# Editing a nanobody against a bacterial toxin

The surface this nanobody covers on its target, a bacterial toxin, is mostly helical, with a strand along one edge. Aromatic and aliphatic side chains form a hydrophobic patch bordered by charges.

Target sequence: MLKYRLTEEAKEDLRRIYEYGYKEFGENLADEYFHSFFEAFIKIAESPLIYQSVDNIRLGYKRCPHRSDVIYYRINQDTIEIMAIIGGQDTDVWL

Starting nanobody: QVQLQESGGGLVQAGGSLRLSCAASGNIFRLSLMGWYRQAPGKEREFVAAIDSQGVDIYADSVKGRFTISRDNAKNTVYLQMNSLKPEDTAVYYCASGGGKYWGQGTQVTVSS

Predicted starting complex, target first:
Amino acid sequence: MLKYRLTEEAKEDLRRIYEYGYKEFGENLADEYFHSFFEAFIKIAESPLIYQSVDNIRLGYKRCPHRSDVIYYRINQDTIEIMAIIGGQDTDVWL
Amino acid sequence: QVQLQESGGGLVQAGGSLRLSCAASGNIFRLSLMGWYRQAPGKEREFVAAIDSQGVDIYADSVKGRFTISRDNAKNTVYLQMNSLKPEDTAVYYCASGGGKYWGQGTQVTVSS
């Protein structure tokens, strides 16, 4: 399993997602969703090469869908860098 | 069963510092996201800070630059170092894990002007 870190932009994305979830769905659901991202980061670090490459967006990036959001990351030597977490569309189930 | 025990709360003057501790029992501590939340009288509970098993930390905007979360895996303990305290930081502080499934009983922090 590789190590991982979050960029400041990715941390800001998580804060925004948490605040939105808290306001719209309440603390319990927001906490659960927030926690689930960290489980997703571990899964990415365990198998970093299985997710879709998105070189057409940014060279060297990969994407991991996570519920109604998408986690964008890159592999820098032996470290996973979580670069951004970007929300889905109006159809949300199929982001 | 996971049990969380907070300590380190108390009364402190504005501008002062406190360090909160959260001792966790059980194996879940090594693999889980640990966090601090707080609730002031008459307000909803709010997120303060979290740290994961690899030491990735994240903070609420209201405490960024003043508070530092850390963990000691050998002691199964998470810490919240609170500096430059303000009266607005007065609250009961809760340690939490498991996406909000496990909560401590809370420790009171009171910041006087």

Numbering runs sequentially along each chain, without an antibody scheme. Every structure here is predicted and every binding outcome inferred from those structures; nothing was measured. Each trial edits the incumbent, the best nanobody so far.

## 1. D57→R, I58→R, G99→S

Do these edits strengthen predicted binding? No, it weakens sharply, and no reliable pose emerges. Originally, binder D57 forms a salt bridge with target K11, while binder I58 rests against target K11 and F34. Arginines here could repel that lysine.

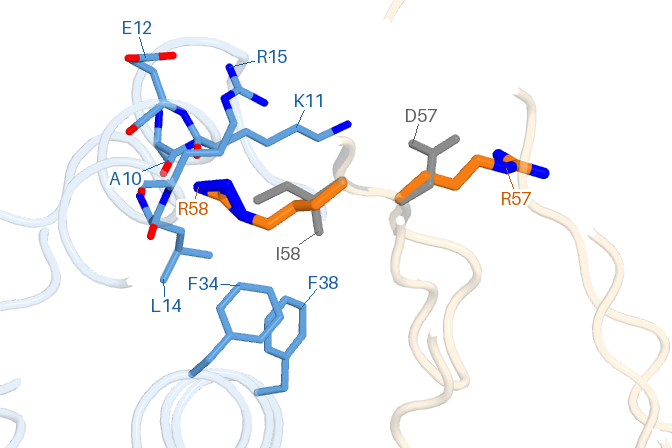
I58→R and D57→R overlaid on the earlier pose near target K11 and F34, with old side chains gray, new ones orange and target residues blue. The close-ups each come from a single predicted structure, whose polar contacts are dashed; the text counts only contacts that most of the models share.

## 2. D52→E, D57→S, G98→E

Is this variant predicted to bind more strongly? No, it appears far weaker, and its placement is uncertain. Binder D52 hydrogen-bonds to target Y4, a fit that longer glutamate may spoil. Serine also cannot keep the salt bridge to target K11.

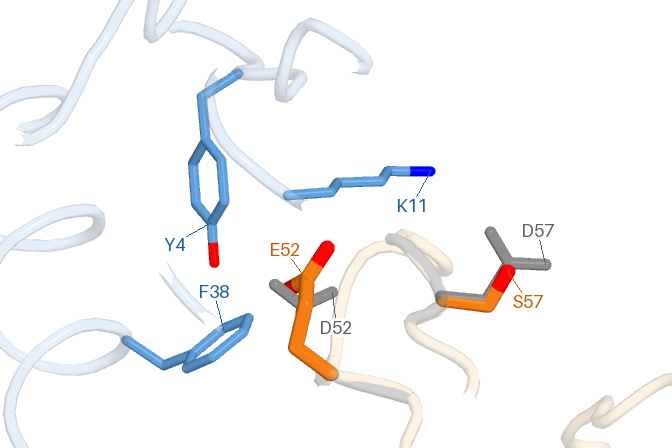
D52→E and D57→S overlaid on the earlier pose beside target Y4, K11 and F38.

## 3. D57→W, G99→R

Can this pair out-bind the incumbent in the prediction? No, it falls far short. Tryptophan lies against target K11 but loses the salt bridge and backbone hydrogen bond. Binder R99 gains salt bridges to target E32 and E39, yet approaches the target's positive R67. The costs may outweigh those gains.

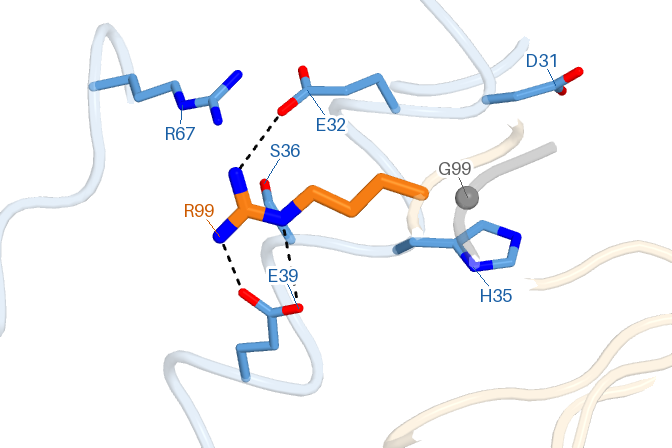
G99→R among target E32, H35, E39 and R67.

## 4. D52→P, G100→L

How is this variant expected to fare? Far worse, with no dependable pose. Proline removes the side chain that hydrogen-bonds to target Y4 and may distort the binder's CDR2 loop. Binder G100 only grazes target D31 beforehand, leaving little contact to lose.

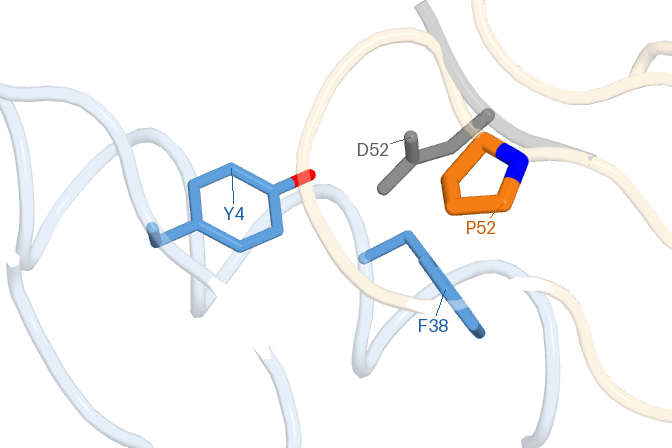
D52→P overlaid on the earlier pose beside target Y4 and F38.

## 5. D52→P, I58→R

Is the prediction stronger, weaker or unchanged binding? Much weaker, and the complex is unresolved. Proline again removes a partner for target Y4, while arginine brings charge to a hydrophobic contact with target F34. Either could be responsible.

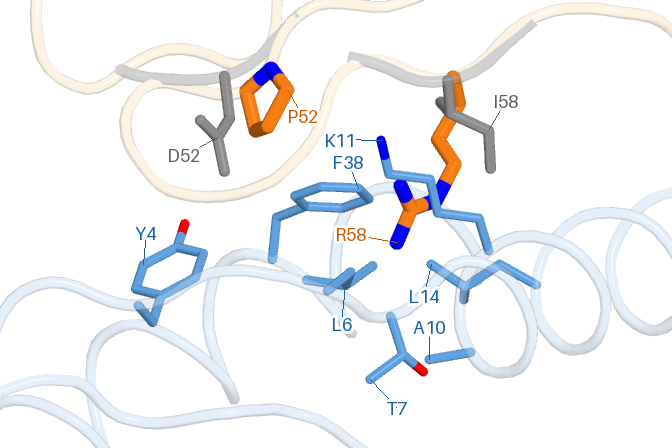
I58→R and D52→P overlaid on the earlier pose near target Y4, K11, L14 and F38.

## 6. S53→T, I58→V, G98→I

What is the predicted effect on binding? Improvement. This variant becomes the incumbent.

In the binder's CDR3 loop, G98 only brushes target H35, whereas I98 settles against target D31 and F34. The smaller binder V58 keeps target F34 but loses K11, and binder position 53 has no steady contact either way. Extra hydrophobic coverage from I98 is a plausible explanation, though the edit is not isolated.

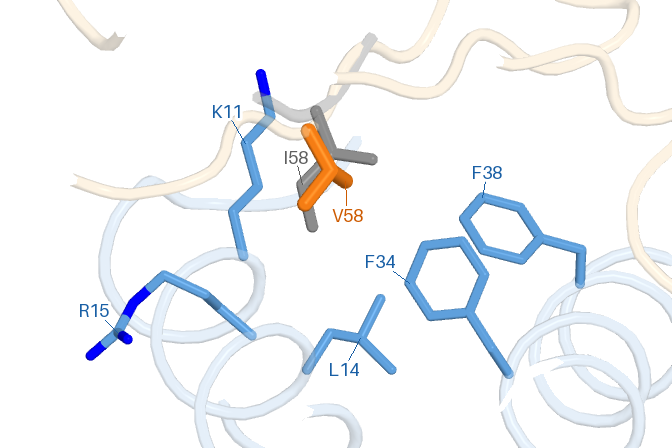
I58→V beside target K11, L14, F34 and F38.

## 7. L33→I, V56→Y, I98→V

Do these edits bring stronger computed binding than the new incumbent's? No, it drops steeply, leaving no trustworthy pose. All alter hydrophobic contacts: binder L33 meets target F34, H35 and F38, binder V56 meets target Y4 and L6, and binder I98 meets target F34. Shape may matter as much as hydrophobicity.

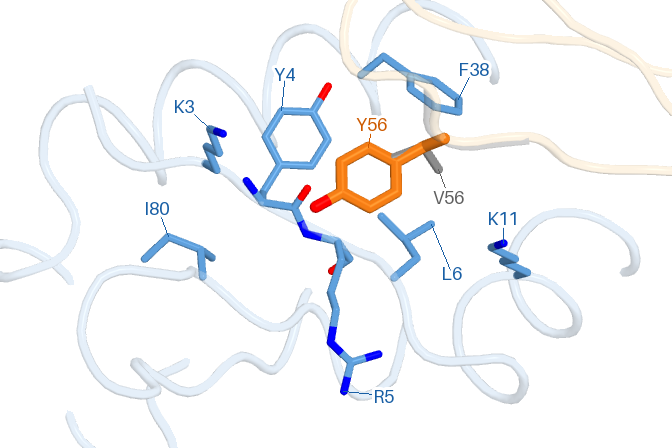
V56→Y overlaid on the earlier pose near target Y4, L6 and F38.

## 8. L33→I, D52→E, G99→A

Are these conservative edits predicted to tighten binding? No, it appears far weaker, and the new contacts are uncertain. Isoleucine moves a branch point beside target F34 and F38, and glutamate lengthens the partner of target Y4. Even small changes may upset this fit.

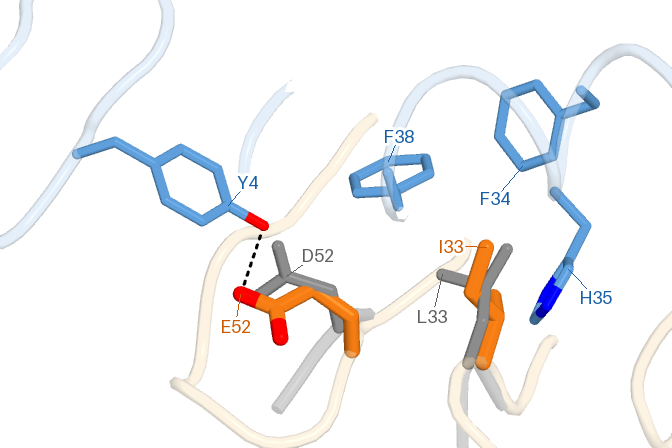
L33→I and D52→E beside target Y4, F34, H35 and F38.

## 9. L33→S, V58→I

Can this variant beat the incumbent's modelled binding? No, it falls well short, without a convincing pose. Isoleucine restores the starting residue at binder position 58. Suspicion therefore leans toward serine, which is probably too small and polar to cover target F34 and F38 as leucine does.

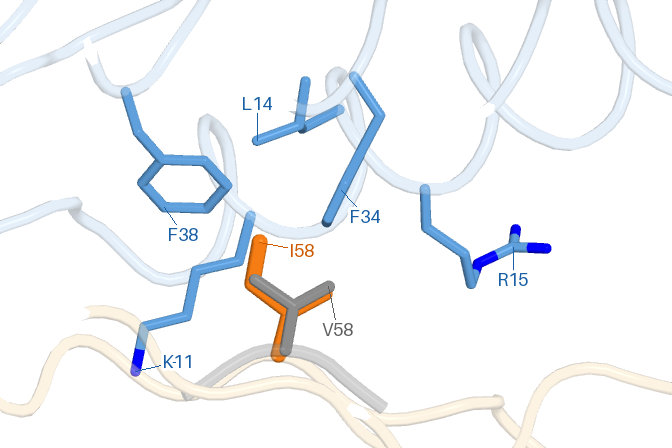
V58→I near target K11, L14, F34 and F38.

## 10. L33→V, G99→V

How does this pair fare in the prediction? Much worse, with no reliable placement. Valine shortens the binder's reach toward target F34 and F38. Binder G99 only skims target D31 and H35, but replacing glycine could restrict the loop's shape.

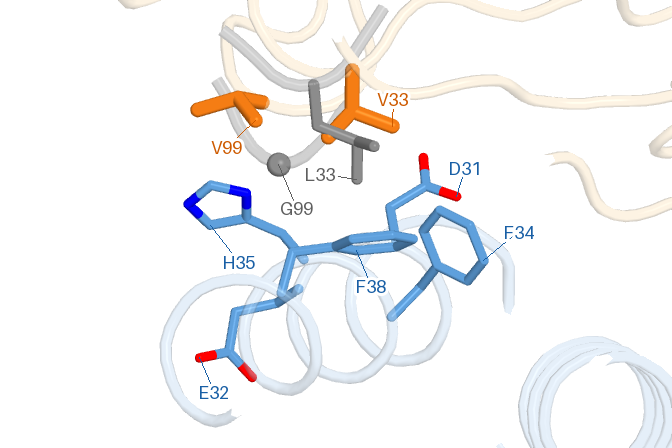
L33→V and G99→V near target D31, F34, H35 and F38.

## 11. V56→R, D57→Y, Y59→I

Stronger, weaker or unchanged: where does predicted binding land? Far weaker, and the pose is in doubt. Arginine puts charge where valine meets target Y4 and L6, and tyrosine gives up the salt bridge to target K11. Both are plausible costs.

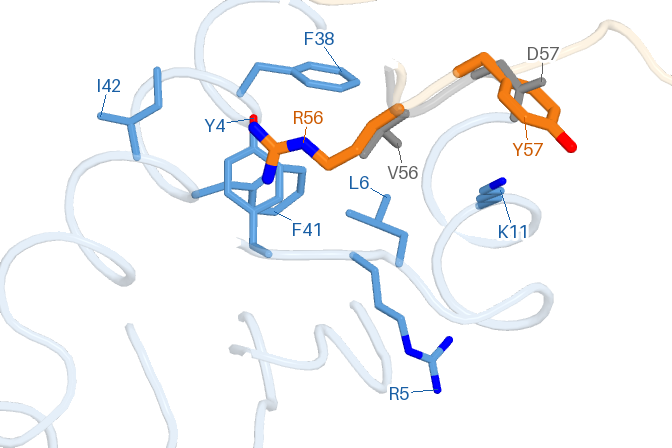
V56→R and D57→Y overlaid on the earlier pose near target Y4, L6 and K11.

## 12. L33→F, V56→R, Y59→L

What word sums up the computed effect? Decline, and a large one, with no settled pose. Binder D57 is intact this time, so keeping it is not enough. Phenylalanine may crowd target F34 and F38, while arginine again seems ill suited to target L6.

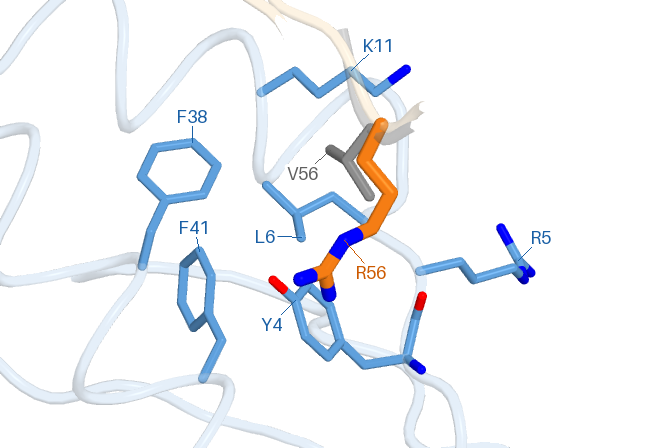
V56→R overlaid on the earlier pose beside target Y4, L6 and F38.

## 13. V58→I, G100→L

Does this pair strengthen predicted binding? Yes, and both edits carry forward into a new incumbent.

Binder V58 contacts only target F34, whereas I58 also reaches K11, L14 and F38, suggesting that its extra carbon fills the patch better. Binder L100 lightly touches target H35, where glycine had no steady contact. Neither edit is isolated, but their joint success points toward D52→P and L33→S as the liabilities in trials 4 and 9.

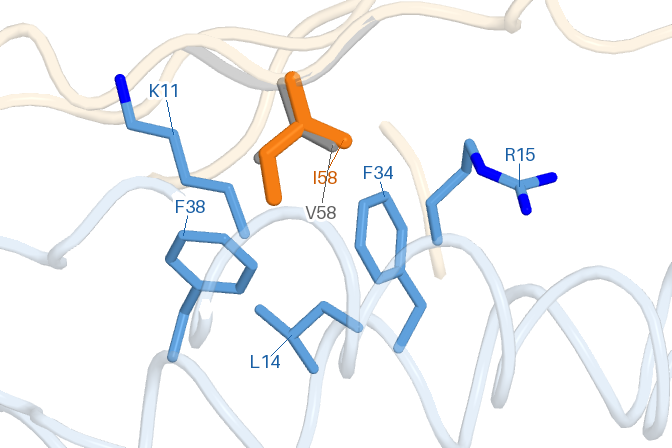
V58→I among target K11, L14, F34 and F38.

## 14. R30→I, K101→G

Is this variant expected to bind more strongly? No, it appears comparable, and the incumbent stays. Neither binder position touches the target consistently before or after, which probably explains why removing these positive charges matters little.

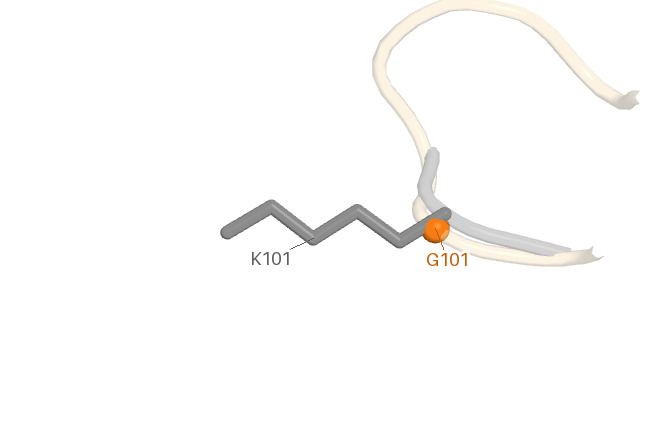
K101→G, with no target residue near enough to draw.

## 15. L33→S, I58→L, G99→N

Can this variant outdo the incumbent's computed binding? No, it trails badly and cannot be placed with confidence. Serine again removes hydrophobic bulk facing target F34 and F38. Leucine, branched differently, may also miss isoleucine's fit against target L14.

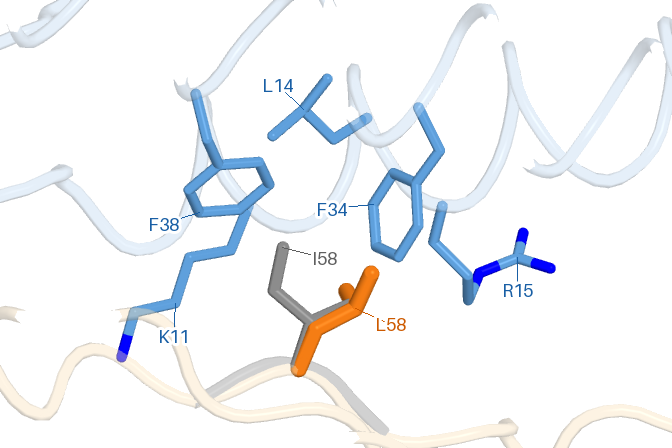
I58→L overlaid on the earlier pose near target K11, L14, F34 and F38.

## 16. D57→R, L100→F

How is this pair predicted to fare? Far worse. The pose shifts, and neither new side chain holds a steady contact. Binder position 57 loses its salt bridge and backbone hydrogen bond to target K11, and binder I58 leaves target L14. Repulsion between arginine and target K11 is a plausible trigger, though phenylalanine may contribute.

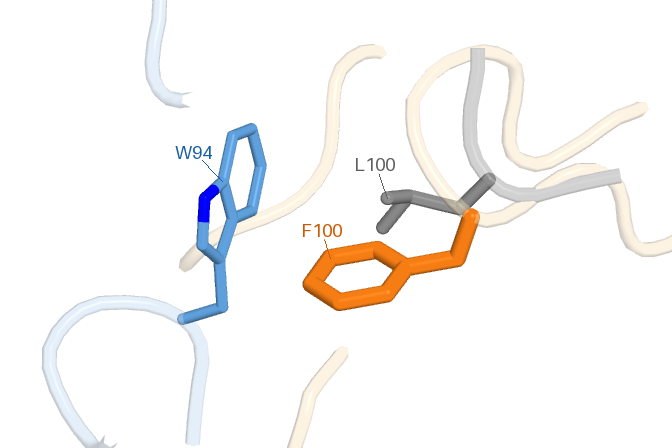
L100→F near target W94, with the old binder overlaid on the new pose.

## What this target wants

The best design comes from trial 13 and is predicted to bind far better than the start. It carries S53→T, G98→I and G100→L, with position 58 back at isoleucine.

Final nanobody: QVQLQESGGGLVQAGGSLRLSCAASGNIFRLSLMGWYRQAPGKEREFVAAIDTQGVDIYADSVKGRFTISRDNAKNTVYLQMNSLKPEDTAVYYCASIGLKYWGQGTQVTVSS

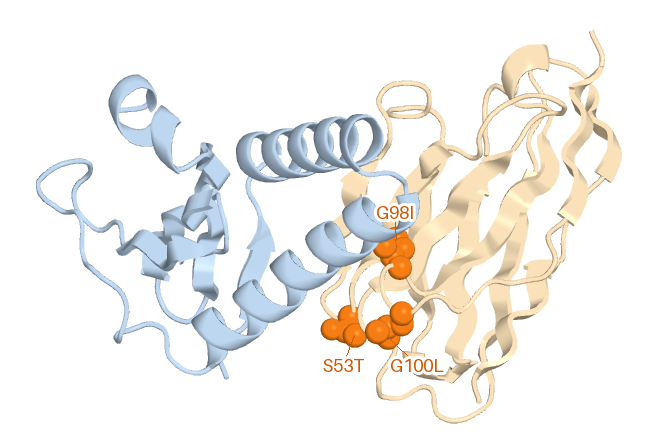
The final complex, with the target pale blue, the binder pale orange and side chains that differ from the start as orange spheres.

The predictions favor closely fitted aliphatic side chains over the target's hydrophobic patch. Binder L33, I58 and I98 converge on target F34, joined by the binder's aromatic F47, while binder V56 covers target Y4, L6 and F38. Valine also serves at binder position 58, but every variant replacing L33 or V56 fares far worse.

Around that patch, they favor matched polar partners: binder D52 and Q54 hydrogen-bonding to target Y4, and an acidic binder D57 facing target K11. The framework contributes too, with binder Y37, R45, D61 and K64 pairing with target D31, E27, R15 and E8, respectively.

The predictions disfavor arginine at binder positions 56 to 58, and replacing D52, D57 or the flexible G99. Because edits always come in groups, these are patterns rather than verdicts on single residues. The favored approach is to keep the polar partners and add hydrophobic contact where the interface has room.